Client: The target is the Lcl C-terminal domain-containing protein: MKKIMLLCMGLFLTACAPNHSFVFLDQTAVDQGTGLVWSKNANLPGKPLLWKADDNVYSFVQKLNSDNYAGYADWRVPTKDEMAELIAYAKSLGYDKNKLETWPFQKLRQLGFIDVRDYDYWTSTRRSPEELWVADLASGQILPKSEAKPYYLWPVRGGNRSK

My starting nanobody, numbered sequentially, is: QVQLQESGGGLVQPGGSLRLSCAASGLTSDPNFMSWYRQAPGKERELVATTLSGTDITQYADSVKGRFTISRDNAKNTVSLQMNSLKPEDTAVYYCNLLVLPRRSVTMYWGQGTQVTVSS

Consultant: Every structure and binding effect here is a computed prediction, not a measurement.

Client: How does F33L/L101Y/Y109K affect recognition of the target?

Consultant: Predicted recognition suffers badly. Originally, binder Phe33 rests against target Val23, Val30 and Gln32, binder Leu101 meets target Val30 and Val37, and binder Tyr109 has no lasting contact. The variant has no reliable pose, so the cause is unclear. The starting design remains our template.

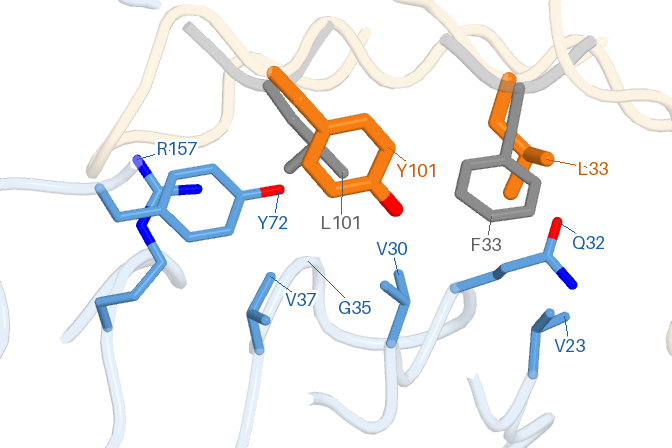
L101Y/F33L overlaid on the template's pose near target Val23, Val30 and Val37, with old side chains gray, new ones orange and target residues blue. Here and below, any dashes link polar atoms that lie close in one sampled model; the discussion ignores those that don't recur across predictions.

Client: Suppose someone swaps in P102G/R103L/T107D. Is that an upgrade?

Consultant: Yes, a predicted upgrade, and our new template. In CDR3, Leu103 keeps arginine's contacts with target Tyr72 and Ala73 and adds packing against Asn68, which may help. Binder Gly102 retains the backbone hydrogen bond to target Arg157, while position 107 stays unengaged.

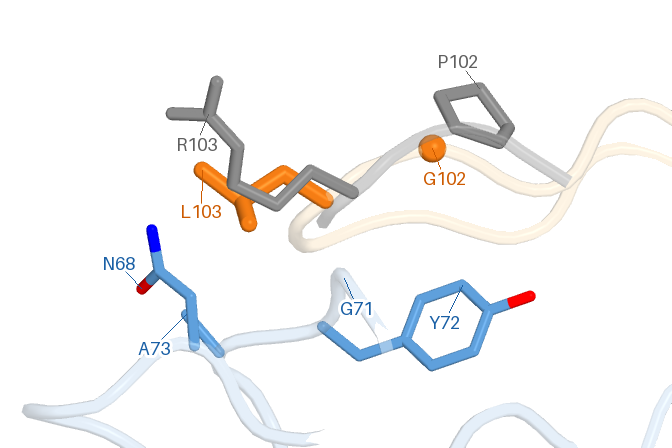
R103L/P102G beside target Asn68, Tyr72 and Ala73.

Client: If built, would S35Q/L103R/V106H beat the template?

Consultant: Probably not; it is predicted to fall far short. Binder Gln35 still hydrogen-bonds to target Gln32, and binder Arg103 and His106 add bonds to target Asn68 and Gly159, respectively. Some packing on target Tyr72 and Gln32 shifts or disappears, but the contacts hardly explain such a drop.

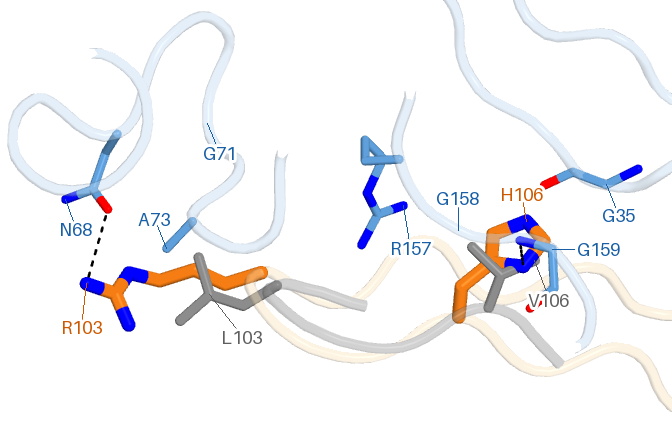
L103R/V106H beside target Asn68, Ala73 and Gly159.

Client: Would I regret ordering Q59D/L101I/L103F?

Consultant: Probably; predicted binding gets much worse. The template's Gln59 grazes target Phe22 and Val23, while its Leu101 and Leu103 both meet target Tyr72. Reshaping both leucines might spoil that fit, but the variant cannot be placed reliably.

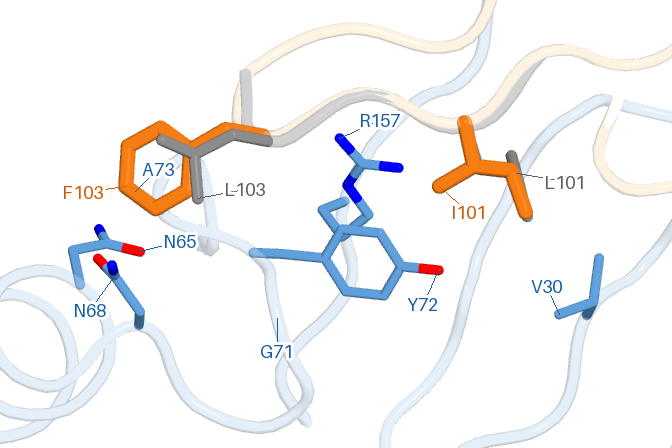
L103F/L101I overlaid on the template's pose near target Val30, Tyr72 and Ala73.

Client: Where does L101F/G102V/Y109V stand against the template?

Consultant: Far behind in the predictions, without a trustworthy pose. It enlarges binder Leu101, which sits against target Val30, Val37 and Tyr72, and removes the flexible glycine next door. No single mutation can be blamed.

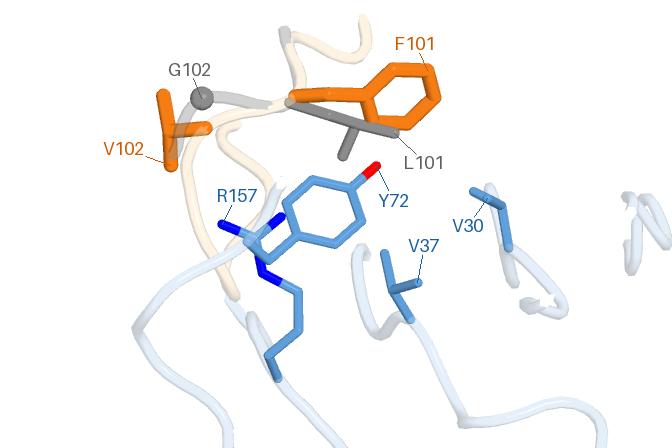
L101F/G102V overlaid on the template's pose near target Val30, Tyr72 and Arg157.

Client: What does L101F/R104H/S105D do to recognition?

Consultant: Predicted recognition suffers severely. Besides replacing Leu101, this step alters binder Arg104, which leans on target Ala73, and binder Ser105, whose backbone bonds to target Arg157. No dependable arrangement emerges to show what replaces those contacts.

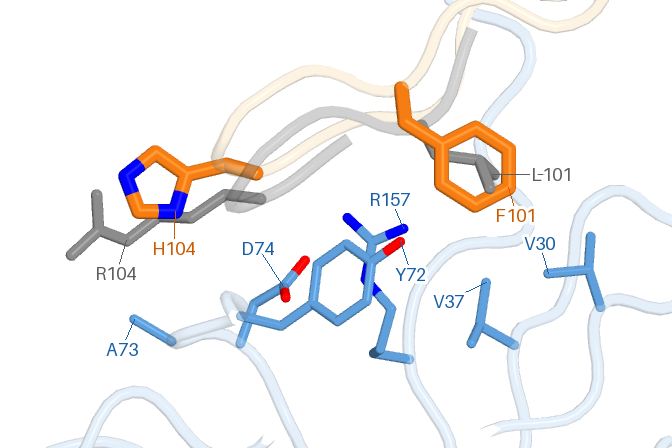
L101F/R104H with target Val30, Tyr72 and Ala73.

Client: Would swapping in F33L/L103R/M108R be an upgrade?

Consultant: Yes, a modelled upgrade, and it becomes the template. Binder Leu33 keeps phenylalanine's partners, while Arg103 trades packing on target Asn68 and Tyr72 for a hydrogen bond to Asn68. Where binder Met108 only skimmed the surface, Arg108, a good hydrogen-bond donor, reaches target Gln32's backbone. Binder Gln59 also gains a bond to target Phe22's backbone. These bonds may outweigh the lost packing.

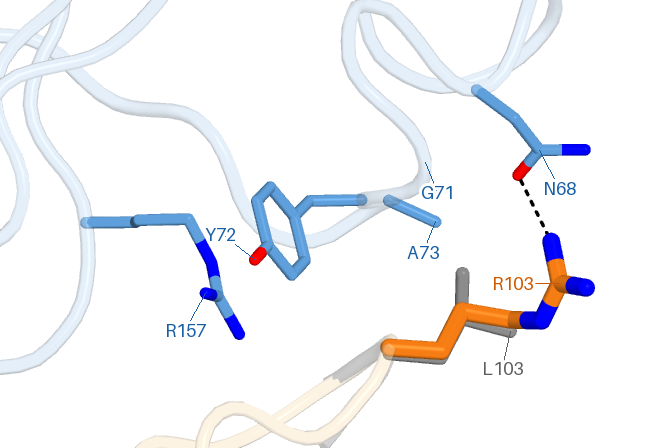
L103R beside target Asn68, Tyr72 and Ala73.

Client: Assuming G102W/R103K/S105E were built, would it win?

Consultant: Probably not; it is expected to fall short. Binder Trp102 keeps the backbone bond to target Arg157, but the shorter Lys103 loses target Asn68, and binder Glu105 loses a backbone bond to target Asp74. Repulsion between those acids might contribute.

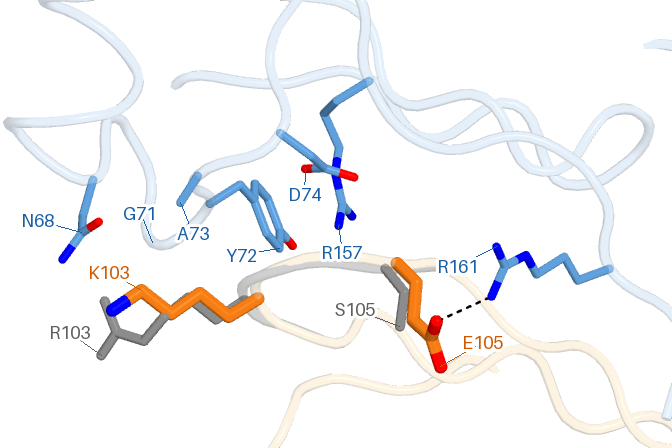
R103K/S105E beside target Asn68, Asp74 and Arg157.

Client: Is S35I/L99N/G102Y an order I'd regret?

Consultant: Probably; computed binding is far worse, with no credible pose. Isoleucine cannot reproduce binder Ser35's side-chain hydrogen bond to target Gln32, a possible cause. However, binder Leu99, which brushes that glutamine, and Gly102 change too.

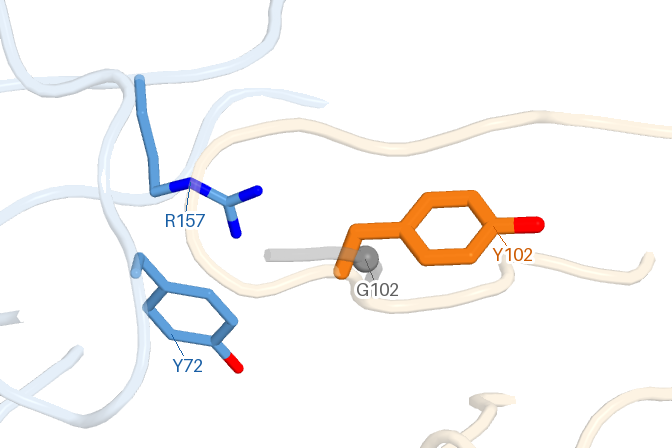
G102Y overlaid on the template's pose near target Tyr72 and Arg157.

Client: Where does L33F/I57L/G102I stand?

Consultant: Level in predicted binding, so the template stays. Binder Phe33 covers the same patch as leucine, Leu57 settles against target Val23, and binder Ile102 keeps its backbone bond. Lost contacts at binder Gln59 and Leu101 may offset the added packing.

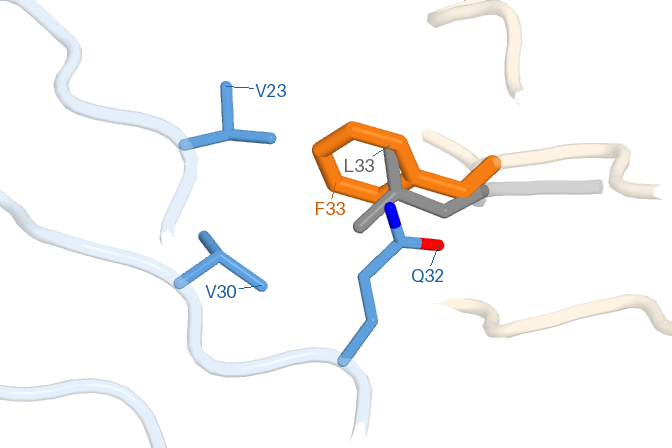
L33F beside target Val23, Val30 and Gln32.

Client: How does recognition respond to S35R/L101R/S105V?

Consultant: It is predicted to suffer greatly, and the pose is uncertain. Long, charged arginines replace the binder's small serine at target Gln32 and its leucine at target Val30 and Tyr72. Crowding and buried charge are plausible causes.

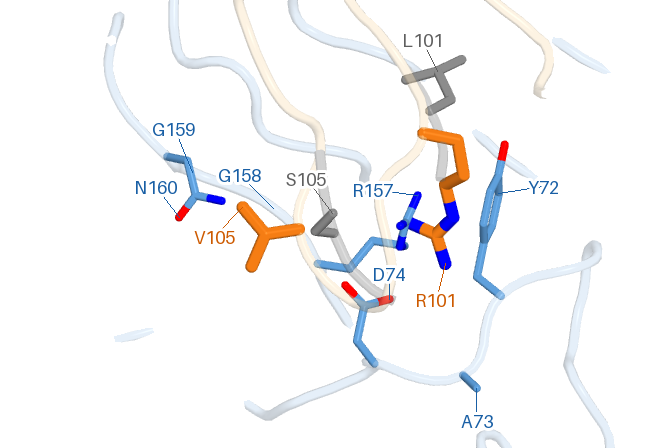
L101R/S105V overlaid on the template's pose near target Tyr72, Asp74 and Arg157.

Client: Suppose S53N/D56P/R103P goes in. An upgrade?

Consultant: No, more of a predicted wash, and the template stays. Binder positions 53 and 56 make no stable contact before or after. Pro103 loses the bond to target Asn68 and the packing on Ala73, but its backbone still pairs with Ala73, which may suffice here.

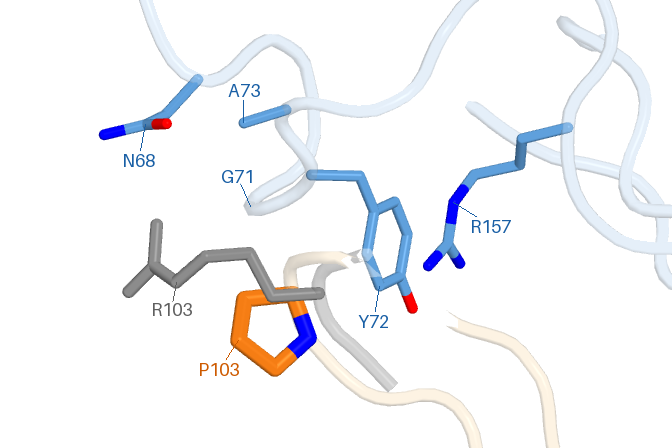
R103P beside target Asn68 and Ala73.

Client: Would L52G/L101F/G102Q, once built, beat the template?

Consultant: Probably not; they are predicted to be even, so nothing carries forward. Binder Gly52 gives up leucine's contact with target Leu25, while binder Phe101 adds target Val37 to Val30 and Tyr72. Binder Gln102 keeps its backbone bond. Phenylalanine can therefore fit at 101, despite the earlier losses.

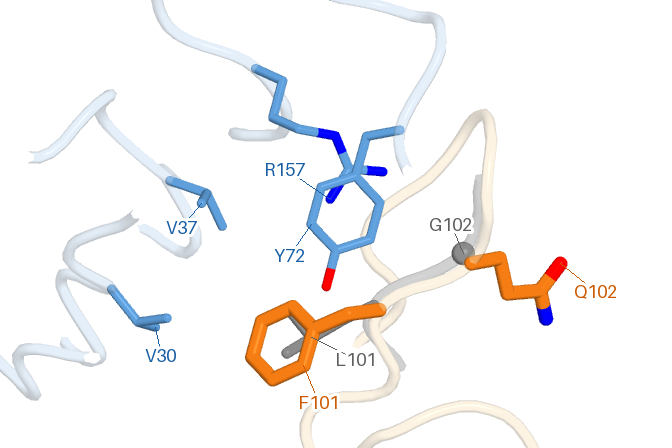
L101F/G102Q beside target Val30, Val37, Tyr72 and Arg157.

Client: Would I regret P31D/R103P/R108Q?

Consultant: Probably; expected binding gets worse. Binder Asp31 gains a hydrogen bond to target Tyr72, binder Gln108 keeps the one to target Gln32, and binder Pro103 again sheds arginine's side-chain contacts. That proline was tolerated earlier, so the contacts leave the decline unexplained.

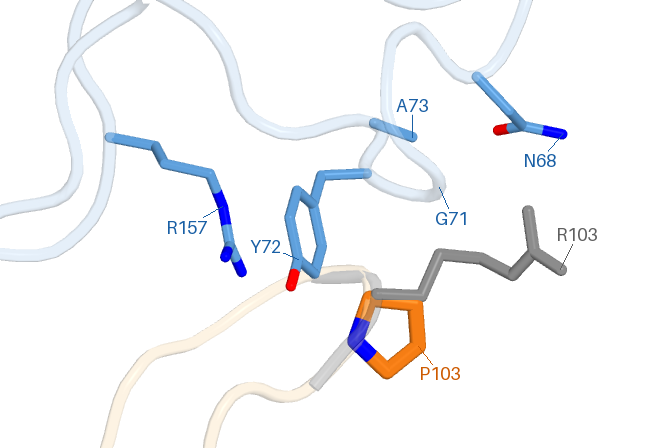
R103P beside target Asn68, Tyr72 and Ala73.

Client: Where would you place S35Q/T50S/R103M?

Consultant: Behind the template in predicted binding. Binder Gln35 and Ser50 still bond to target Gln32, but threonine's packing there is gone. Binder Met103 exchanges the bond to target Asn68 for contact with Tyr72. Other binder residues gain contacts with target Gln32, apparently without compensating.

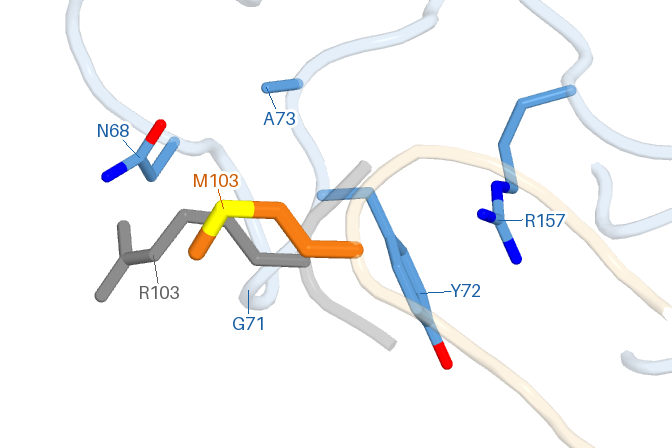
R103M beside target Asn68, Tyr72 and Ala73.

Client: What is the effect of L52T/G102T/D107S on recognition?

Consultant: Predicted recognition improves, making this the template. Binder Thr52 loosens the contact with target Leu25, binder Thr102 keeps its backbone bond, and Ser107 now brushes target Asn160. The gain may arise elsewhere: binder Tyr37 meets target Ser162, binder Val106 regains target Gly35, and binder Arg108 bonds to target Asn160's backbone.

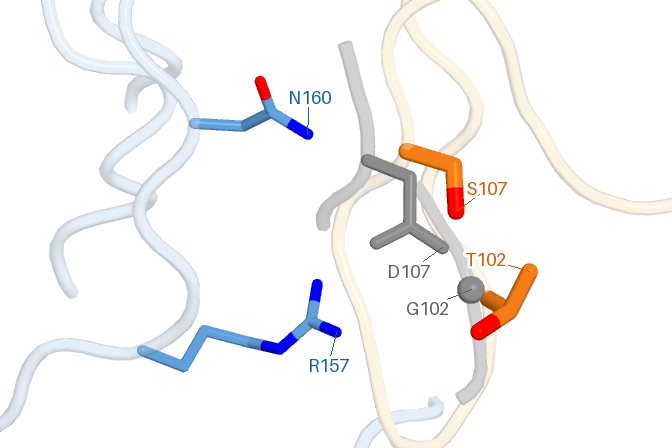
G102T/D107S beside target Arg157 and Asn160.

Client: Would substituting S35P/L101F/T102F be an upgrade?

Consultant: No, a steep predicted downgrade, with no convincing pose. Proline removes binder Ser35's hydroxyl and could distort its strand, while the phenylalanines add bulk near target Tyr72 and Arg157. Their effects cannot be separated.

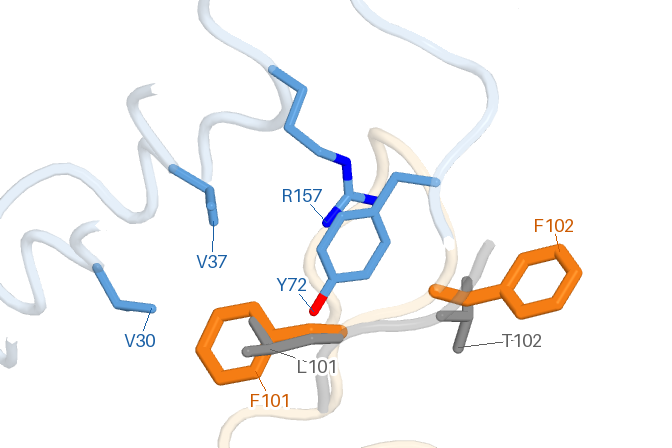
L101F/T102F overlaid on the template's pose near target Tyr72 and Arg157.

Client: Which design is best overall?

Consultant: The one accumulating P102G/R103L/T107D, F33L/L103R/M108R and L52T/G102T/D107S, in that order. Its interface is confidently modelled, and its predicted binding far exceeds the starting design's: QVQLQESGGGLVQPGGSLRLSCAASGLTSDPNLMSWYRQAPGKERELVATTTSGTDITQYADSVKGRFTISRDNAKNTVSLQMNSLKPEDTAVYYCNLLVLTRRSVSRYWGQGTQVTVSS

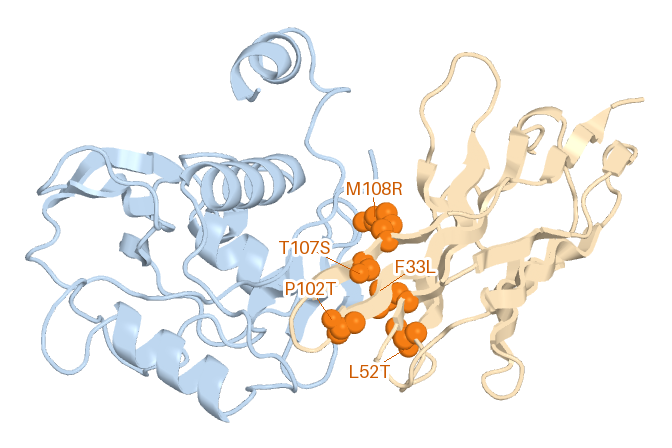
The final complex, with the target pale blue, the binder pale orange and side chains that differ from the start as orange spheres.

Client: What does this target want from a binder?

Consultant: The predictions favor small hydroxyl side chains at binder 35 and 50, bonding to target Gln32. They favor hydrophobic residues at binder 33, against target Val23 and Val30, and at binder 101, against target Tyr72. Leucine suits both; phenylalanine fits 33 but has mixed results at 101.

In CDR3, they favor Arg103 bonding to target Asn68, binder Val106 lying against target Gly35 and Gly158, and binder Arg108 bonding to the backbone of target Gln32, Asn160 and Arg161. The binder's own backbone holds target Ala73 through position 103 and Arg157 through 102 and 105, with 102 accepting varied side chains.

They argue against replacing binder Ser35, putting charge at 101 or placing an acid at 105, though each warning is inferred from mutations made in combination.